# Designing a nanobody against toxin HigB-2

The target is toxin HigB-2 from Enterobacterales.

Target sequence: MLHFIETPIFERWINDLLTPDEYQKFQAHLLTDPTAGPTISHTGGCRKIRWALPAKGKSGGIRVIYYYLTTDGEIHLLYAYPKSEQENLTDAQKAVMKKFAELIEAAK

Starting nanobody, numbered sequentially along the chain: DVQLVESGGGLVQPGGSLRLSCAASGFTISDAVMSWFRQAPGKEREFIGAIYSRGGTTYYAVSEKGRFTISRDNSKNTLYLQMNSLRPEDTAVYYCAALTGWEEGGTTVLAEYWGQGTLVTVSS

Backbone model:
């Protein structure tokens, strides 16, 4: 059974970016295919998925960074940000995402 | 400005218990993924466990099942590691670590912080 685990950073951002109904729809989408977001190089296997807001079209989209731990069926939601903040993660952000991935792998 | 200070280490006999503390300053620990690691002489750093969410979800390395408990006291901004049934192979320097983020100029800065460590020696 798949389930979500959220970091405090993700929790803070997602509450500002999506309504509860929008977040539930995002979660449902990711549950149907946890590999939907392509992997991000230099993050130890973290993935990025784009999510459009229905009422606002593409200009209201967000990006979600997550790690799918296949052995335990866990989706670790690490970070979320609006498209307007940045296009891609910086090298420094990628390094921190890699540390999250390493932590998750070490806990298995 | 961010600082993690471990304390509570010392000499303990096999079978004993010890509680380690990690006092955090410069950020709120409930806003971070807080974790414990250890490193024995000549060995790689080993993950012990983490508190992962604001709701306090905990993860432990499989090898530490049942003996160690991670907790926090948000009012004291302090992370704890309760270690029971200690064995000589638990001898190591114990570190706390934080993965956190804050806003700076409209962009979230993500960072990793480590304490200096506290030595635990388990010996007869």
């Amino acid at each position: 059974m798949l389930h979500f685990i959220e970091t405090p950073i993700f929790e803070r951002w997602i509450n500002d970016l999506l309504t509860p109904d929008e977040y539930q729809k995002f979660q449902a989408h990711l549950l149907t295919d946890p590999t939907a977001g392509p992997t991000i190089s230099h993050t130890g296997g973290c993935r990025k998925i784009r999510w459009a807001l229905p009422a606002k079209g593409k200009s209201g989209g967000i990006r979600v960074i997550y790690y799918y731990l296949t052995t335990d069926g866990e989706i670790h939601l690490l970070y979320a940000y609006p498209k307007s903040e940045q296009e891609n993660l910086t090298d420094a952000q990628k390094a921190v995402m890699k540390k999250f991935a390493e932590l998750i792998e070490a806990a298995k | 400005d961010v600082q993690l200070v471990e304390s509570g280490g010392g000499l303990v006999q096999p079978g004993g218990s010890l509680r380690l503390s990690c006092a955090a300053s410069g950020f709120t620990i409930s806003d971070a993924v807080m974790s414990w690691f250890r490193q024995a002489p000549g060995k790689e750093r080993e993950f012990i466990g983490a508190i992962y969410s604001r709701g306090g979800t905990t993860y432990y390395a499989v090898s530490e099942k049942g003996r160690f408990t991670i907790s926090r006291d948000n009012s004291k901004n302090t992370l704890y590691l309760q270690m029971n049934s200690l064995r000589p192979e638990d001898t190591a320097v114990y570190y706390c670590a934080a993965l956190t983020g804050w806003e700076e100029g409209g962009t979230t800065v993500l960072a990793e912080y480590w304490g200096q460590g506290t030595l635990v020696t388990v010996s007869s």

All structures and binding outcomes here are computed predictions, not experimental measurements.

Trial 1. The nanobody receives Ser35Gly, Tyr52Lys and Glu103Gln. Ser35 grazes target Leu103, Glu103 rests on target Trp13, and Tyr52, in CDR2, lies against target Ile5, Glu6 and Thr7 and hydrogen-bonds to His76. Predicted binding is much weaker, so the starting sequence remains the working design. No reliable pose emerges; losing the well-packed tyrosine is a plausible cause, though it is not tested alone.

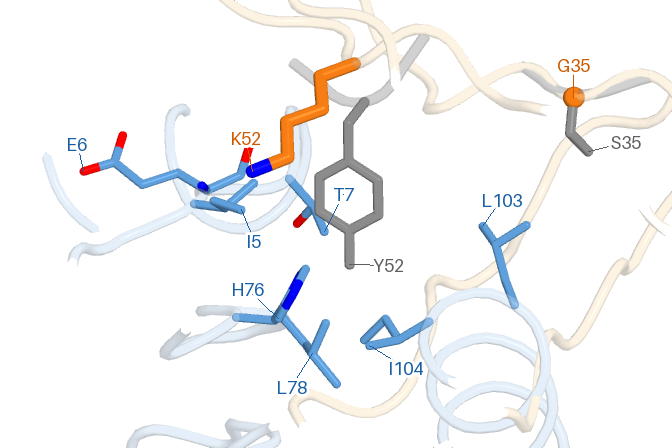
Tyr52Lys and Ser35Gly on the earlier pose, with old side chains gray, new ones orange, and target residues including Ile5, His76 and Leu103 blue. These views use one predicted model apiece and draw its polar contacts as dashes; some don't hold up in repeat predictions, and the text doesn't count them.

Trial 2. Ser53Asp in CDR2 accompanies Thr107Pro and Thr108Ile in CDR3. Ser53 and Thr107 hardly reach the target, whereas Thr108 hydrogen-bonds to target Trp13 and Tyr79. The calculation disfavors the set. The binding geometry is uncertain, but isoleucine cannot make threonine's side-chain hydrogen bonds, and proline may constrain the loop.

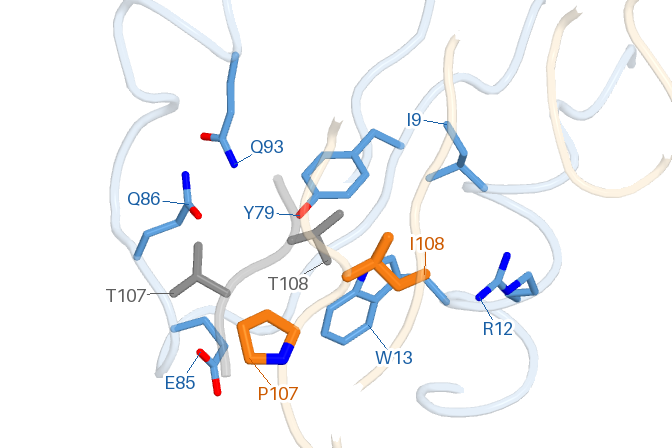
Thr108Ile and Thr107Pro near target Trp13, Tyr79 and Glu85.

Trial 3. Ser30Tyr changes a CDR1 residue that brushes target Pro8, and Glu103Arg reverses a CDR3 charge beside target Trp13. The variant is predicted to bind better and becomes the working design. Arg103 keeps the tryptophan contact and adds a salt bridge to target Glu85, while Tyr30 stays peripheral. The charge pairing is a likely contributor, although the two mutations are not separated.

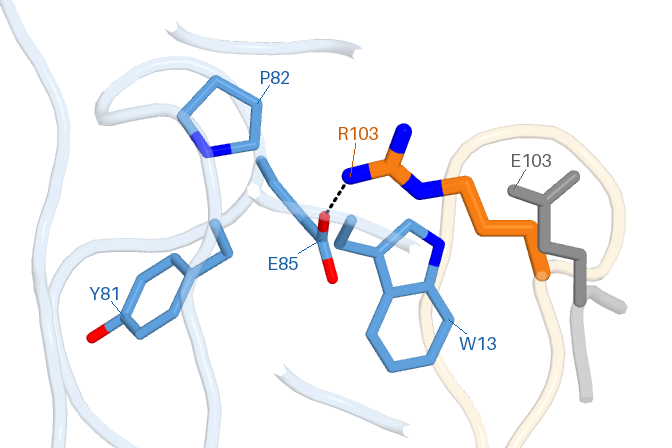
Glu103Arg with target Trp13 and Glu85.

Trial 4. Arg103His replaces that salt-bridging arginine, and Gly106Val enlarges a residue just touching target Glu85. The pair is computed to be unfavorable. His103 contacts and hydrogen-bonds to target Trp13, but the salt bridge disappears. A shorter, mostly neutral side chain may suit this acidic spot less well, and valine may also restrict the loop.

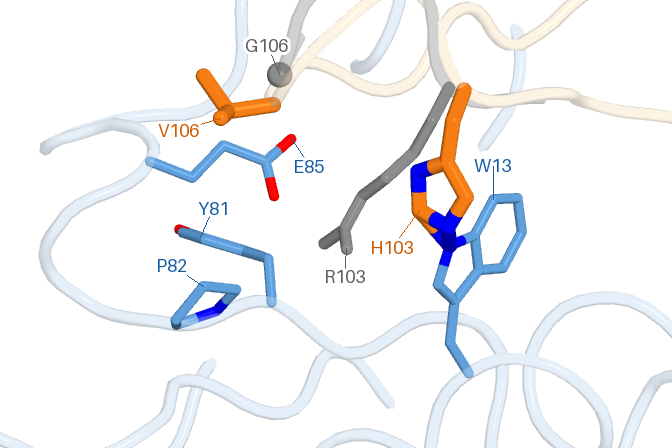
Arg103His and Gly106Val beside target Trp13 and Glu85.

Trial 5. Arg54Thr shortens a CDR2 residue lying against target Pro8, Glu11 and the similarly charged Arg12. Predicted binding is weaker. Thr54 retains target Pro8 and hydrogen-bonds to Glu11, but no longer reaches Arg12. Arginine's reach and its charge near the glutamate apparently outweigh any repulsion.

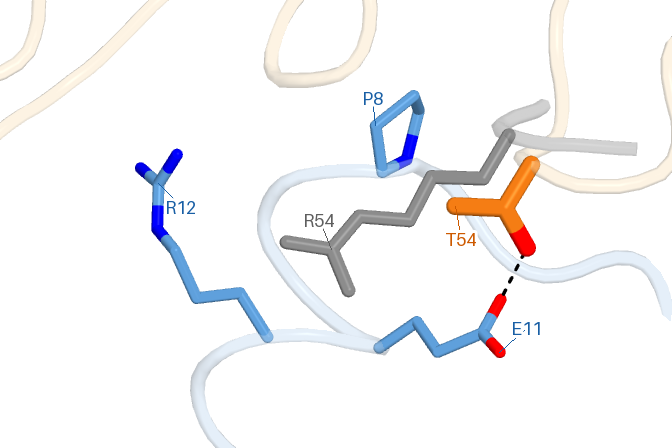
Arg54Thr with target Pro8, Glu11 and Arg12.

Trial 6. Val33Phe and Arg54Phe introduce aromatic rings. Val33, in CDR1, nestles against target Thr7, Pro8 and Phe100, while Arg54 covers target Pro8, Glu11 and Arg12. This variant is predicted to bind much worse and cannot be placed confidently. Crowding at position 33, loss of the arginine, or both could be responsible.

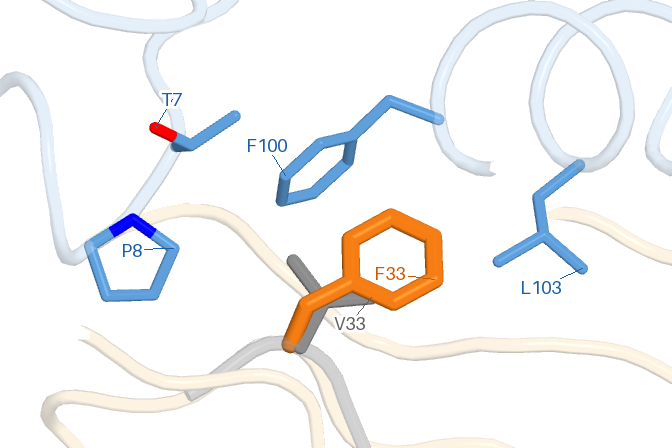
Val33Phe among target Thr7, Pro8 and Phe100.

Trial 7. Tyr52Leu, Arg54Lys and Trp102Leu come together. Tyr52 contacts target Ile5, Thr7, His76, Leu103 and Ile104; Arg54 sits by target Glu11; Trp102 skims target Trp13. The calculation strongly disfavors them and yields no dependable pose. Suspicion again falls on losing the tyrosine's ring and hydrogen bond, though the other mutations may contribute.

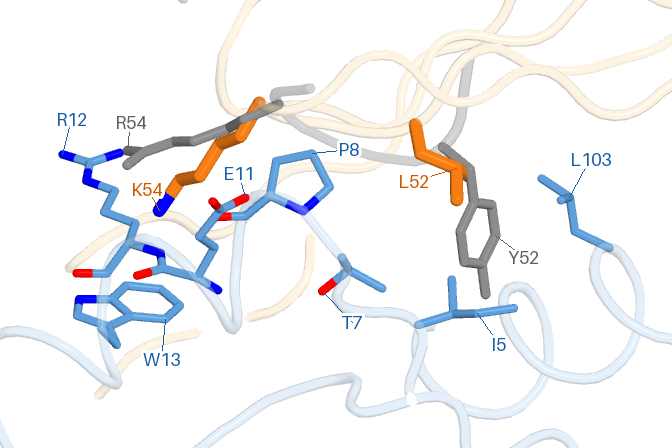
Tyr52Leu and Arg54Lys overlaid on the earlier pose, near target Ile5, Thr7 and Glu11.

Trial 8. Thr108His alters a CDR3 residue that now touches target Trp13 and hydrogen-bonds to Tyr79 and Glu85. The mutation is predicted to be helpful and is carried forward. His108 keeps both side-chain hydrogen bonds and gains packing against target Tyr81 in place of Trp13. Its ring probably offers a broader surface while still satisfying polar partners.

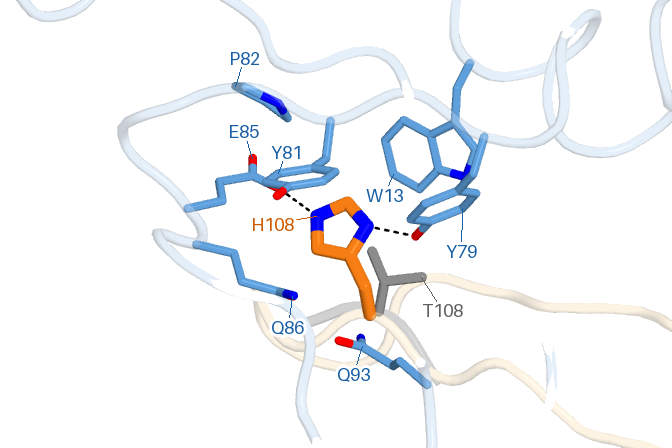
Thr108His with target Tyr79, Tyr81 and Glu85.

Trial 9. Gly101Ala adds a methyl group where the CDR3 backbone hydrogen-bonds to target Arg12. Predicted binding is much weaker. Ala101 meets target Ile9 and Tyr79, but the backbone bond is lost, suggesting that this version of the loop must shift to accommodate the methyl.

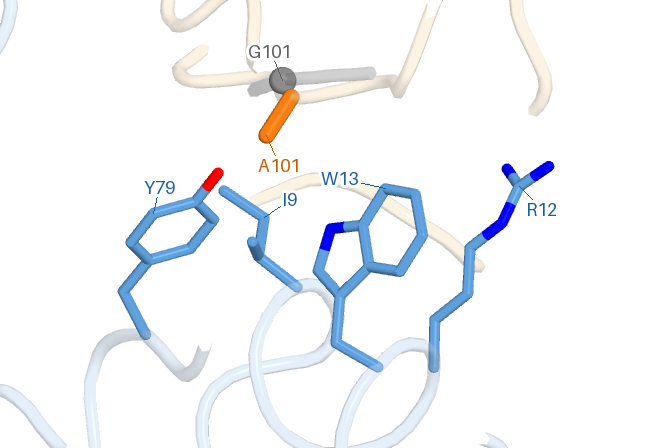
Gly101Ala near target Ile9, Arg12 and Tyr79.

Trial 10. Gly101Ala returns with Thr57Arg and Leu99Ile. Thr57, in CDR2, has no stable contact, and Leu99, in CDR3, leans on target Lys99 and Phe100. The combination is computed to be unfavorable, though less so than alanine alone. Arg57 reaches target Ile5 and Glu74, Ile99 meets target Val96 and Phe100, and Ala101 keeps the backbone bond. Binder Ala50 and Tyr52 lose their packing on target Leu103, which may offset these gains.

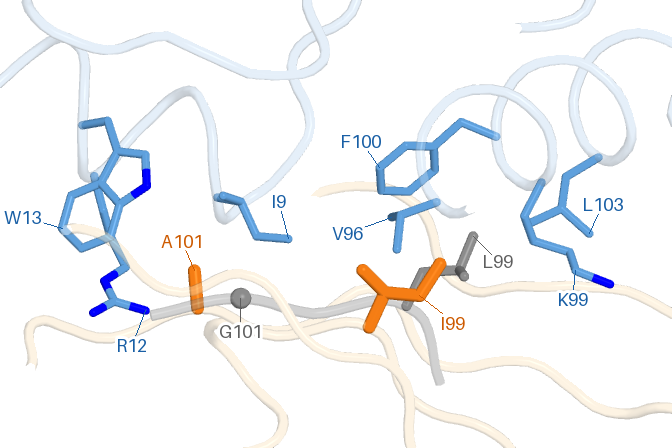
Leu99Ile and Gly101Ala with target Ile9, Trp13, Val96 and Phe100.

Trial 11. Thr100Leu and Leu110Lys both alter CDR3. Thr100 scarcely meets target Ile9, while Leu110 sits among target Tyr79, Gln93, Val96 and Met97. The pair is predicted to be very harmful. No trustworthy pose is available, but placing a charge in those largely nonpolar surroundings is probably costly.

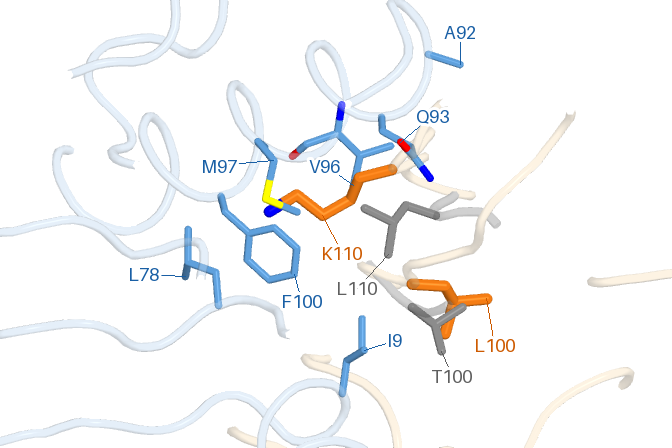
Leu110Lys and Thr100Leu on the earlier pose, near target Ile9, Val96 and Met97.

Trial 12. Thr57Arg and Gly101Ala replace the noncontacting threonine and the glycine bonded to target Arg12, this time with binder Leu99 retained. The variant is predicted to bind much worse. Arg57 only grazes target Ile5, and Ala101 touches target Ile9 without the backbone bond. Trial 10 differs only by Leu99Ile, so isoleucine appears to help accommodate this pair.

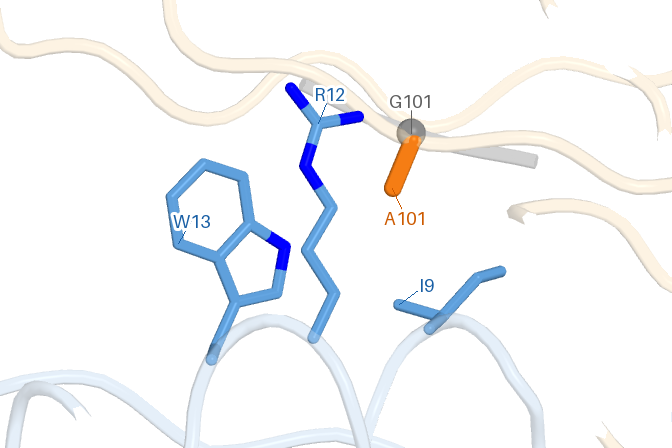
Gly101Ala beside target Ile9, Arg12 and Trp13.

Trial 13. Leu99Ile is paired with Trp102Tyr. Leu99 contacts target Lys99 and Phe100, and Trp102 lightly brushes target Arg12. The calculation favors the pair, and both enter the working design. Ile99 trades target Lys99 for Val96, while Tyr102 remains marginal. Elsewhere, binder Arg54 forms a salt bridge to target Glu11, and binder Arg103 switches from target Glu85 to Asp16. Isoleucine's branching may fit the hydrophobic helix face better, though either mutation could drive the rearrangement.

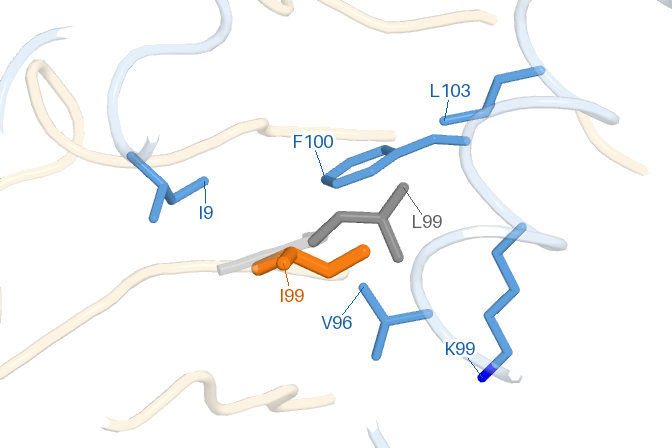
Leu99Ile against target Val96, Lys99 and Phe100.

Trial 14. Ser53Asp joins Thr57Arg and Gly101Ala. Ser53 skims target Glu6 and Pro8, Thr57 still lacks a steady partner, and Gly101 bonds to target Arg12. Predicted binding is stronger, and all three are kept. Ala101 now fits against target Ile9 and Trp13 with its backbone bond intact, Arg57 rests on target Ile5, and Asp53 makes little contact. As in trial 10, binder Ile99 may let alanine keep that bond. Only Asp53 and Tyr102 distinguish this design from that variant, and their slight contacts do not explain the better outcome.

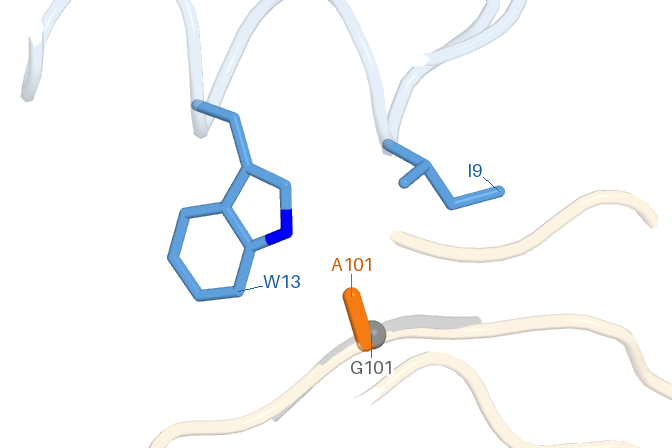
Gly101Ala with target Ile9 and Trp13.

Trial 15. Ser35Trp enlarges a residue at the edge of target Leu103, and Ile99Met changes the one on target Val96 and Phe100. Together they are predicted to be harmless but bring no clear gain, so the working design stands. Trp35 contacts target Lys99, Phe100 and Leu103, and Met99 adds target Lys99, on which binder Glu112 stops packing. The gains and losses may simply cancel.

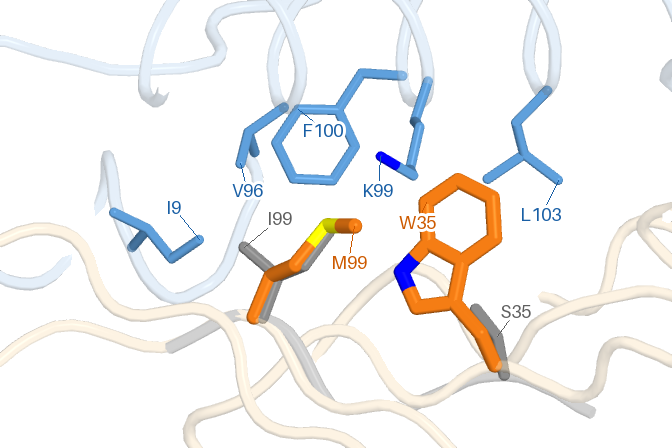
Ile99Met and Ser35Trp near target Val96, Lys99, Phe100 and Leu103.

Trial 16. Arg54Leu replaces the arginine that rests on target Pro8 and pairs with Glu11. The mutation is computed to be highly unfavorable. Leu54 touches both residues but cannot form the salt bridge, and binder Arg57 loses its packing on target Ile5. As with threonine, packing seems unable to substitute for the long, positively charged side chain.

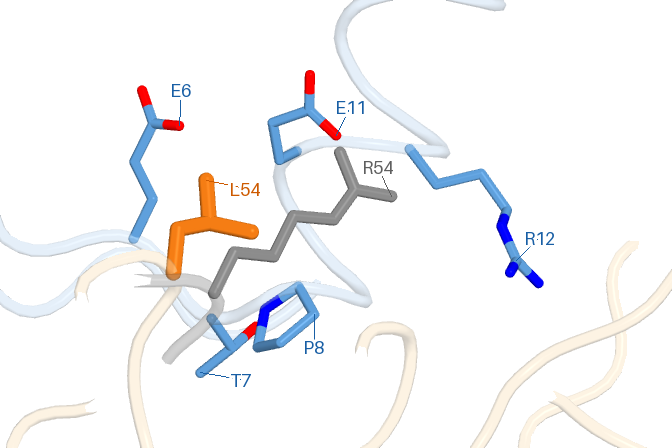
Arg54Leu with target Pro8, Glu11 and Arg12.

The best design is that of trial 14, predicted to bind much better than the start, with a confidently modelled interface. It carries Ser30Tyr, Ser53Asp, Thr57Arg, Leu99Ile, Gly101Ala, Trp102Tyr, Glu103Arg and Thr108His.

Final sequence: DVQLVESGGGLVQPGGSLRLSCAASGFTIYDAVMSWFRQAPGKEREFIGAIYDRGGRTYYAVSEKGRFTISRDNSKNTLYLQMNSLRPEDTAVYYCAAITAYREGGTHVLAEYWGQGTLVTVSS

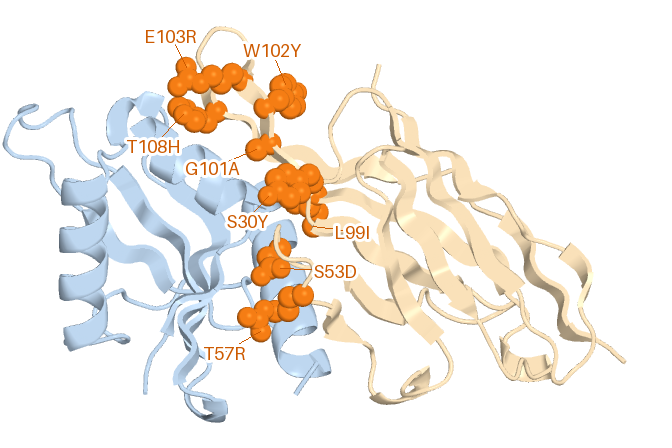
The final complex, with the target pale blue, the binder pale orange, and side chains that differ from the start as orange spheres.

Against HigB-2, the predictions favor a binder that covers the hydrophobic face formed by target Val96, Phe100, Leu103 and Ile104. Binder Val33, Ala50, Ile99 and Leu110 supply aliphatic packing, while Phe47, Tyr52 and Tyr59 supply rings, with Tyr52 also hydrogen-bonding to target His76.

Around this core they favor complementary polar groups: Arg54 for target Glu11, Arg103 for target Trp13 and a nearby acid, and His108 for target Asp16 and Glu85. Binder Glu112, never varied, pairs with target Lys99. Binder position 101 should preserve its backbone bond to target Arg12, which alanine does only in designs that have also replaced Leu99.

The calculations argue against uncharged replacements for binder Arg54. Less certainly, because those mutations come in groups, they also disfavor removing Tyr52, adding bulk at position 33, making position 108 nonpolar, or putting a charge at position 110.